Q: A tryptophan sits on a helix of the target, with basic side chains and an aromatic loop sharing the same site. The protein is PhoP, the alkaline phosphatase synthesis transcriptional regulator from Nocardioidaceae, and its partner is a 71-residue minibinder.

The target sequence: MPISLHLGTKMSVAISCNPLPRALYLPNVGSMIEVQEIKLDPETRRAWRNDEELTLSRKEFDLVHALIKRAGDVVSRDELMRDVWNATFYTSSKTIDVHLGWVRRKLGDDPRKPHLITTLRGKGLRFEKA

The starting binder: PSPEVEQAFDEFKKDMSKAKNREEARKAVNKYISAFYDLTKKYGDAAMDLFRKRLDQADDIIEAFFKEYPQ

The two are predicted to dock like this:
Amino acid sequence: MPISLHLGTKMSVAISCNPLPRALYLPNVGSMIEVQEIKLDPETRRAWRNDEELTLSRKEFDLVHALIKRAGDVVSRDELMRDVWNATFYTSSKTIDVHLGWVRRKLGDDPRKPHLITTLRGKGLRFEKA
Amino acid sequence: PSPEVEQAFDEFKKDMSKAKNREEARKAVNKYISAFYDLTKKYGDAAMDLFRKRLDQADDIIEAFFKEYPQ
Repeated sequence: MPISLHLGTKMSVAISCNPLPRALYLPNVGSMIEVQEIKLDPETRRAWRNDEELTLSRKEFDLVHALIKRAGDVVSRDELMRDVWNATFYTSSKTIDVHLGWVRRKLGDDPRKPHLITTLRGKGLRFEKA
Repeated sequence: PSPEVEQAFDEFKKDMSKAKNREEARKAVNKYISAFYDLTKKYGDAAMDLFRKRLDQADDIIEAFFKEYPQ
């Protein structure tokens, strides 16, 4: 009888990659990350500030995701190069600084006195919890 | 800022089209990223949409190259 209970639960979760059952196509729970005024959904690759949707490039999204999923922790520049830019192909970490500048503008984070993403020289970046 | 960004991107495309191995491609990528960083410092937000577009296009070119040269 465990199989019967399992099947019942399973039917409420299933979605299809084929055309257009909108109600189940974009699940909105379980993966959402919210820190301060920023929300991020890794499954749909969507992000919001104060409930207004942001338009982020692929690398901008990946940078924010790598930081916000470890909010409060320092993520090293080496980790970011490995995780976001595949360090095998890129050897200069200056691409982090280019993208961070754009990310801060999109998130409303003042680069001179940031409240969301702190740069810790010699250590890395941290998405602040508050 | 557009002519300098376009020139840097055109040089990058040329360098990548001539690259015959991963080392030559990595040199082209590092040169482009360094030039791009300098331009973003010079112009700040003035041409941000163009900068983002050309860096996204560069990422596509880089990914295609390394699929063909999988070492």

How do the two meet?

A: Binder helix 2 runs along the target's loop at T88 to S92 and its helix at K94 to V98. Binder helix 3 covers that tryptophan, target W102, and offers acidic side chains to target R58 and R105. All structures and binding changes here are computed predictions, not laboratory measurements. Each candidate is compared with the parent sequence, meaning the best design so far.

Q: What happens with N30D+F51L?

A: It ranks higher and becomes the parent sequence. On helix 2, D30 keeps the hydrogen bond to target T91 but drops those to the loop's backbone. On helix 3, the smaller L51 still rests against target W102, while binder F36 gains contact with target V98. Neither replacement can be credited separately.

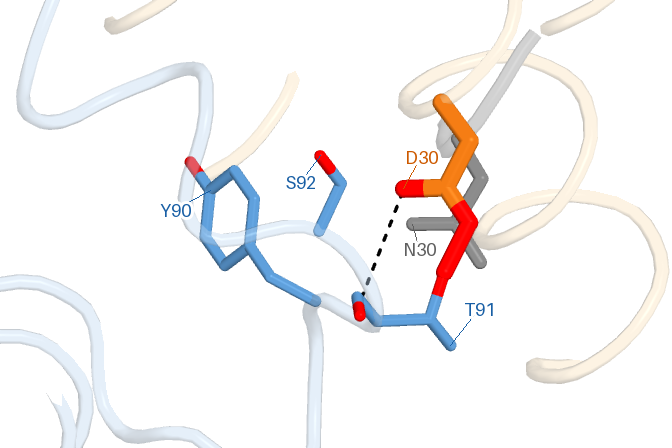
N30D beside target Y90, T91 and S92, with the old side chain gray, the new one orange and target residues blue. The close-ups each come from a single predicted structure, whose polar contacts are dashed; the text goes by what most predictions agree on, which may be fewer bonds.

Q: And I33E+D59Q+F66R?

A: A large predicted loss. In the parent sequence, I33 lies against target K94 and T95, D59 hydrogen-bonds to target H99, and F66 meets target F89. The candidate has no reliable placement, so its contacts are unknown. Putting charges at two nonpolar packing positions is a plausible cause.

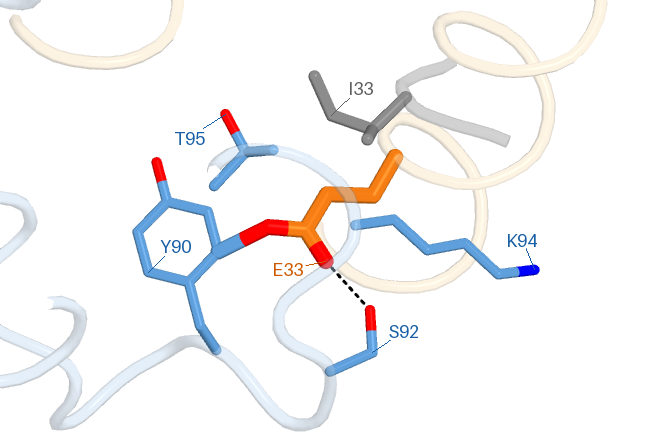
I33E with target Y90, S92, K94 and T95.

Q: How does R22I+Y37H+D59W fare?

A: It ranks far lower. The replacements alter binder residues that touch target F89, K94 and V98, and K59 and H99, respectively. Tryptophan may be too bulky for the aspartate's place, but with the binding arrangement uncertain, that remains a guess.

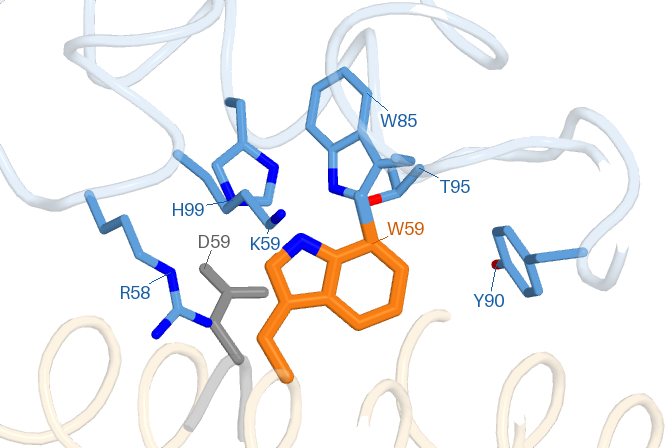
D59W among target R58, K59, W85, Y90 and H99.

Q: What about D59S+E63Q+F66M?

A: This is predicted to destabilize the complex greatly, and no dependable docked structure emerges. Binder E63 forms salt bridges with target R58 and K59 in the parent sequence, with binder D59 nearby. Neutralizing both acids may spoil the match to this basic patch, though the ring facing target F89 disappears too.

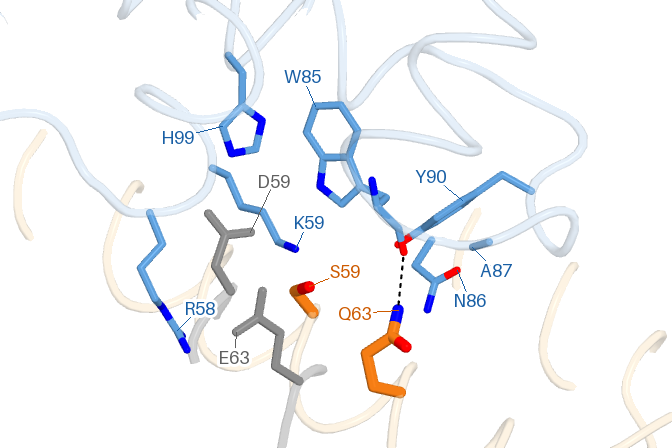
D59S+E63Q near target R58, K59, W85 and H99.

Q: What does F36V do alone?

A: It brings a large predicted gain and is carried forward. On helix 2, F36 touches target V98, whereas V36 touches both V98 and W102. Binder L55 also shifts from target V98 to W102, and binder D56 pairs with target R58. The likely reading is that the big ring holds the surfaces apart, and compact valine lets them settle together.

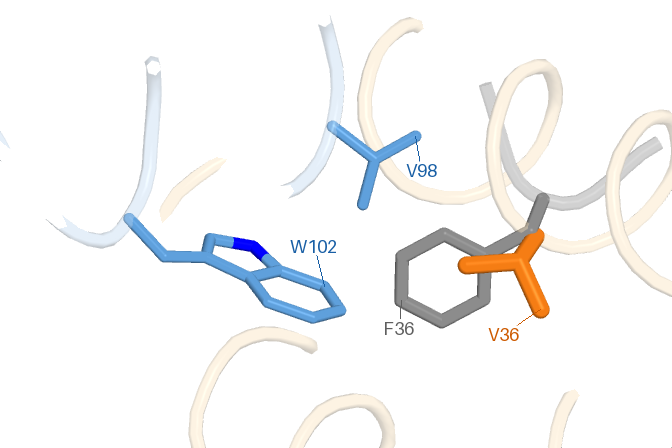
F36V with target V98 and W102.

Q: Where does R26L+Y37L+T40V rank?

A: Far below the parent sequence. Binder R26 hydrogen-bonds to the backbone of target T88; leucine's side chain cannot, and lies against target F89 and Y90 instead. Binder L37 still meets target K94 and V98, but binder positions 36 and 40 both lose target W102. Helix 2 seems to sit differently, though the responsible replacement is unclear.

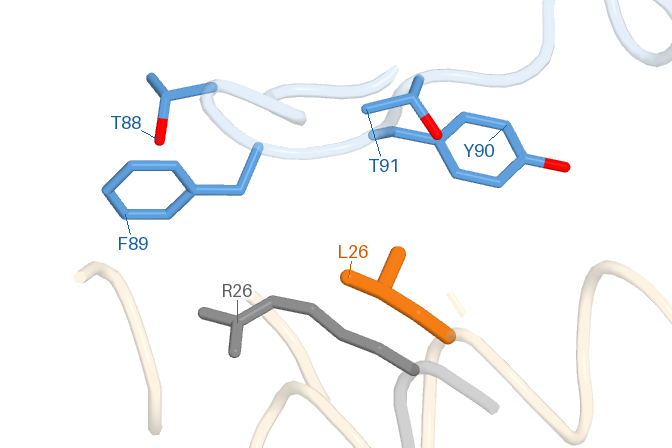
R26L at target T88, F89, Y90 and T91.

Q: What is the result of D10E+L51Y+F66L?

A: A large predicted loss. Binder position 10 makes no lasting target contact either way, Y51 still meets target W102, and L66 still meets target F89. Elsewhere, binder L55 leaves target H99 and binder E63 loses its salt bridge to target R58. A larger, more polar residue at 51 might displace helix 3, but the contacts do not settle the cause.

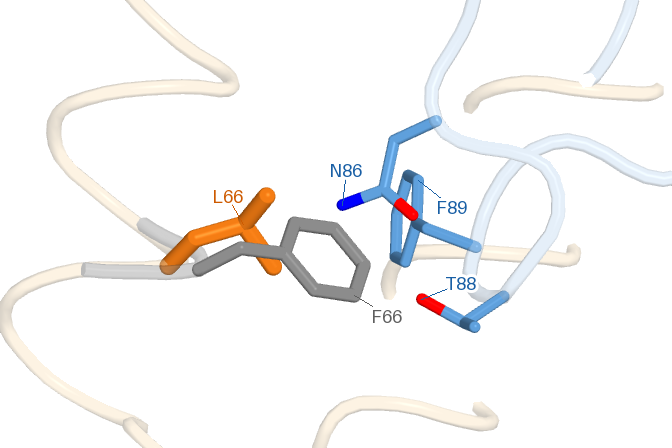
F66L near target N86, T88 and F89.

Q: And R22K+L55M+E63D?

A: The rank is about level, so the parent sequence stays. Binder K22 gives up arginine's contact with target F89. M55 covers target H99 and W102 as leucine does, and D63 keeps the salt bridges to target R58 and K59. Each replacement preserves its chemical class, which may explain the tolerance.

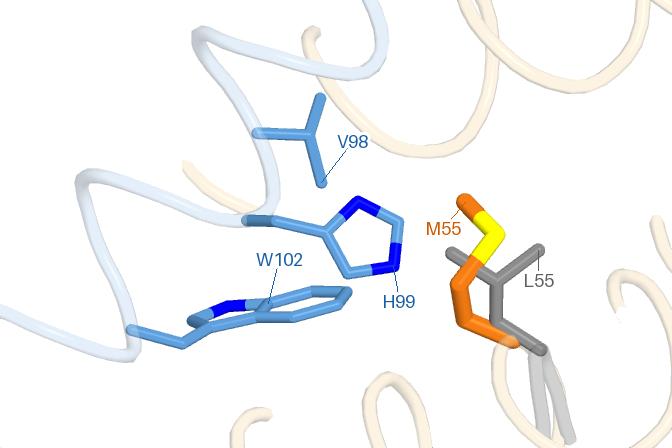
L55M with target V98, H99 and W102.

Q: How about D30N+L55M+F66L?

A: It is predicted to stabilize the complex, and all three replacements enter the parent sequence. The restored N30 hydrogen-bonds to target T91, though the bond to target S92's backbone goes. M55 and L66 keep their predecessors' partners, while binder A25, R26 and V29 gain contacts with target F89. A smaller residue at 66 may let that ring nestle against helix 2. The same new contacts appear in the much lower-ranked D10E+L51Y+F66L, however, so they do not guarantee a gain.

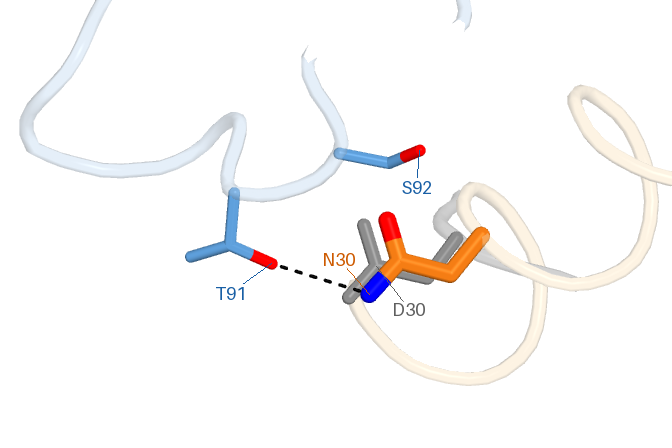
D30N beside target T91 and S92.

Q: What follows from A25G?

A: No clear predicted change, and it is not kept. Without its methyl group, binder position 25 only grazes target F89. Binder F65 picks up contact with that ring and binder R22 hydrogen-bonds to target T88, which may compensate.

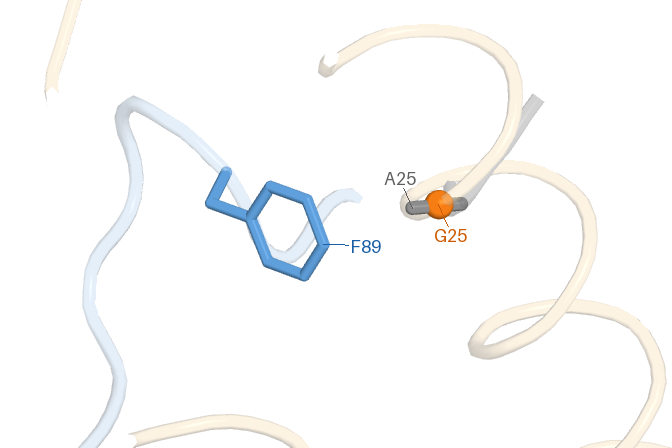
A25G next to target F89.

Q: What about Y37I+I62M?

A: That candidate ranks lower. I37 retains target K94 and V98 but lacks tyrosine's contact with target D97. On helix 3, I62 lies against target F89 and Y90, whereas M62 finds no consistent partner. Hydrogen bonds from binder R26 and N30 to target T88 and T91 also vanish. Both new residues are hydrophobic, so shape and reach probably matter at one or both positions.

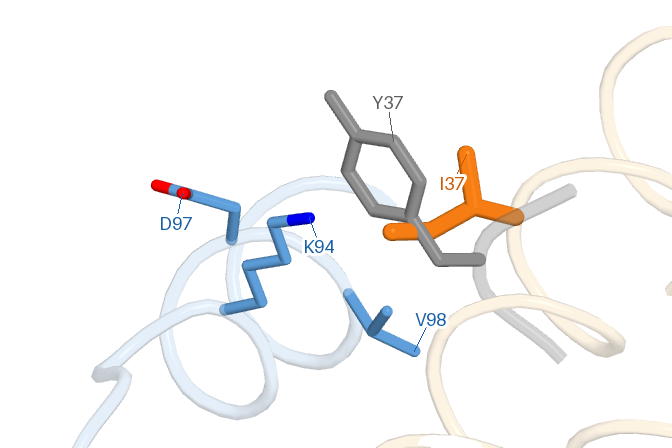
Y37I with target K94, D97 and V98.

Q: And R22K by itself?

A: It ranks about the same, leaving the parent sequence as it is. Lysine keeps the charge but scarcely reaches target F89, against which the arginine rests. That contact apparently contributes little.

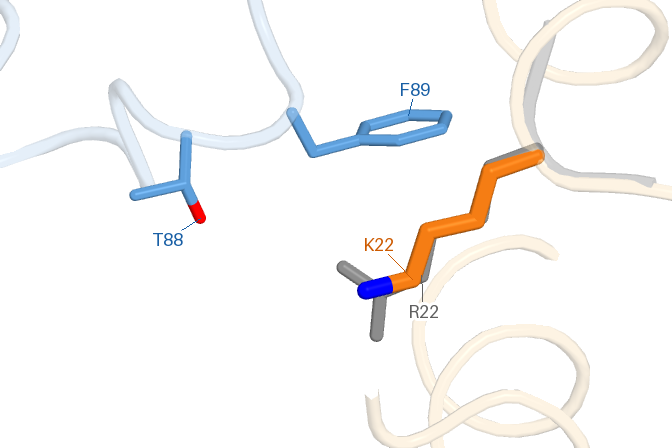
R22K near target T88 and F89.

Q: How does A25M+Y37A compare?

A: It gives a predicted loss. Binder A37 is too short to do more than brush target K94 and V98. M25 meets target Y90 rather than F89, and binder V29 loses both rings. Either a gap over the target helix or crowding at the loop could be responsible.

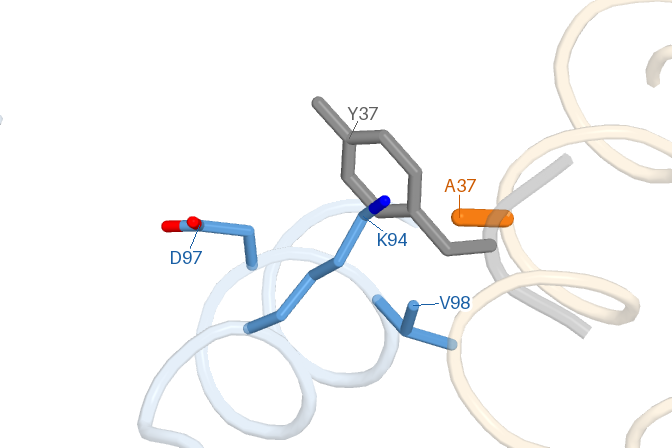
Y37A beside target K94, D97 and V98.

Q: What does M55N do?

A: The rank holds roughly steady, and M55 stays. Methionine lies against target H99 and W102; asparagine still touches the tryptophan and hydrogen-bonds to the histidine. That polar bond may offset the smaller nonpolar surface.

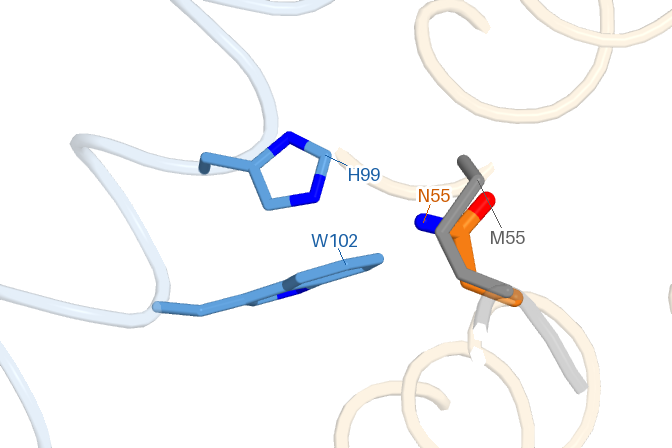
M55N with target H99 and W102.

Q: And L66E?

A: Neither a predicted gain nor a loss, so it is not adopted. Glutamate still leans on target F89, presumably through its methylene groups. Binder R26 loses its bond to that residue's backbone, while binder N30 gains bonds to the backbone of target T91 and S92. Charge itself seems acceptable at position 66.

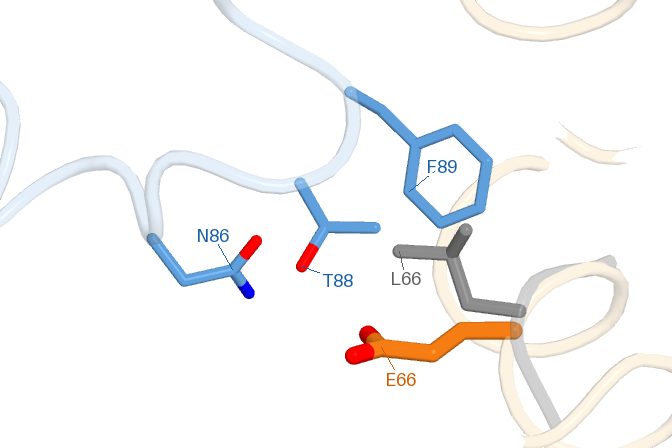
L66E near target N86, T88 and F89.

Q: Where does R52I+D56I+I62V land?

A: About level with the parent sequence, which stays. Binder position 52 loses its salt bridge to target E60 but keeps target W102. Position 56 trades a salt bridge with target R58 for contact with target S57, and V62 retains target F89 and Y90. Removing binder R52 also takes a positive charge away from target K106, so relieved repulsion may balance the lost pairs.

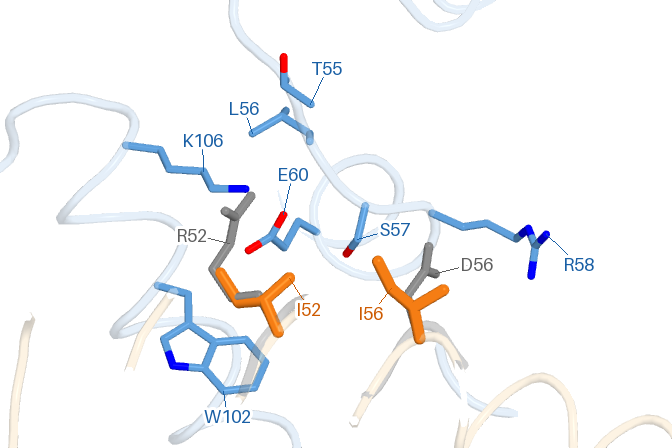
R52I+D56I among target S57, R58, E60, W102 and K106.

Q: What happens with A25L+R26L+Y37H?

A: It is predicted to destabilize the complex markedly. Binder L25 loses target F89, and L26 touches target Y90 and T91 without arginine's hydrogen bonds to the loop backbone. H37 only skims target V98, and binder V29 loses both loop rings. Helix 2 appears to loosen over loop and helix together, with no single replacement isolated as the cause.

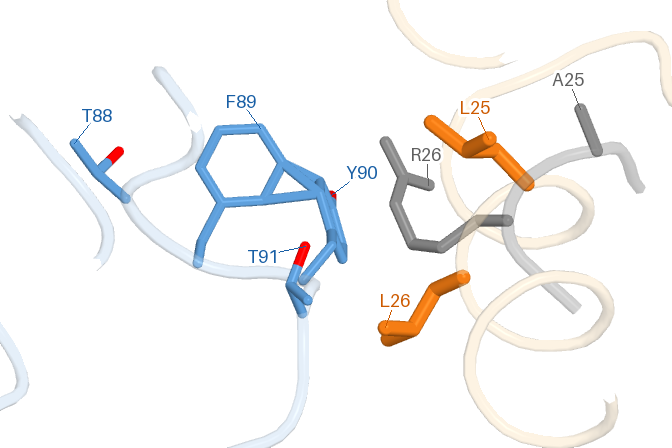
A25L+R26L at target T88, F89, Y90 and T91.

Q: And R22E+D59N+I62W?

A: It ranks far lower. Binder N59 gains hydrogen bonds to target W85 and H99, but E22 loses target F89, and W62 lacks isoleucine's packing against target F89 and Y90. Binder R26 also lets go of the loop backbone. Tryptophan's bulk may push the loop away, at a cost the new bonds cannot repay.

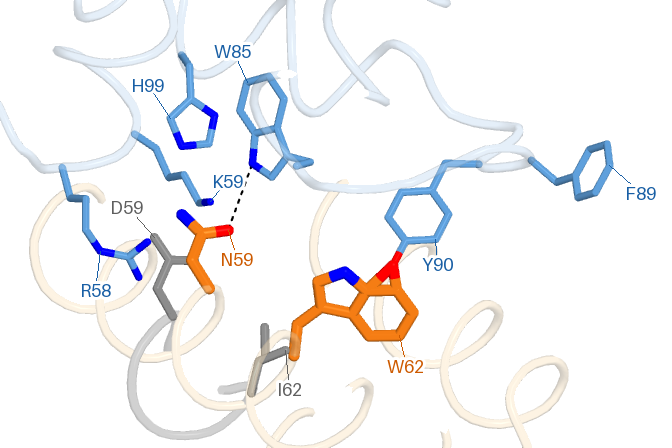
D59N+I62W with target K59, W85, F89, Y90 and H99.

Q: What about E63D alone?

A: The prediction is essentially unchanged, and E63 stays. Binder D63 forms a salt bridge with target R58, which the glutamate hardly reaches. Such pairs often add little when water competes for the charges, and binder D56 and D60 already engage this arginine.

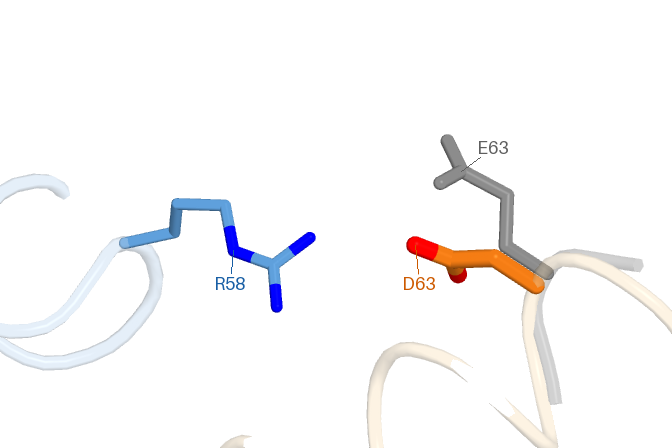
E63D beside target R58.

Q: Which design ranks highest overall?

A: The one carrying F36V+F51L+L55M+F66L, with position 30 back at asparagine. It ranks far above the start, and its interface is predicted with confidence.

Its sequence: PSPEVEQAFDEFKKDMSKAKNREEARKAVNKYISAVYDLTKKYGDAAMDLLRKRMDQADDIIEAFLKEYPQ

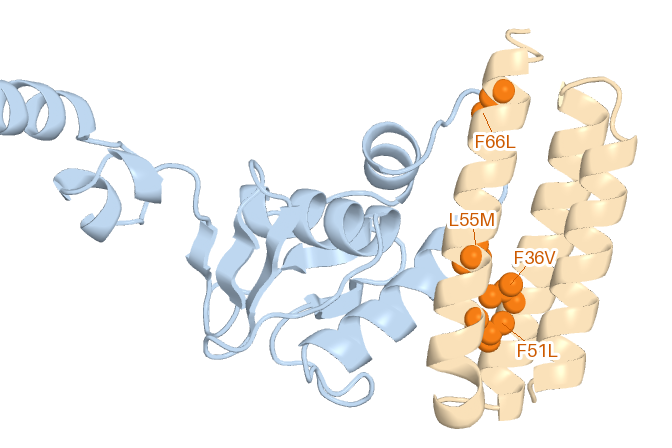
The whole final complex, with the target pale blue, the binder pale orange and side chains that differ from the start as orange spheres.

Q: So what does this target want from a binder?

A: The predictions favor modestly sized nonpolar side chains around target V98 and W102. Valine at binder position 36 is the clearest case, being the only predicted gain traced to a single replacement. Binder M48, L51 and M55 complete the cover over the tryptophan, and position 55 also accepts asparagine.

At the target's F89 and Y90, they favor a close fit from binder A25, V29, I62 and L66, with R26 and N30 hydrogen-bonding to the loop. Binder I33 and Y37 continue the interface along the target helix at K94 to V98. Facing the target's basic residues, the favored design is acidic: binder D56 and D60 pair with target R58, and binder D45 with target R105. Not every salt bridge seems necessary, since binder positions 52 and 56 tolerate isoleucine.

The predictions argue against a bulky ring at binder position 36. Less certainly, they argue against large residues at 25 or 62, tyrosine at 51, a charge at 33, and replacing R26, Y37 or D59. Every candidate with one of those changes ranks lower, but each also carries other replacements.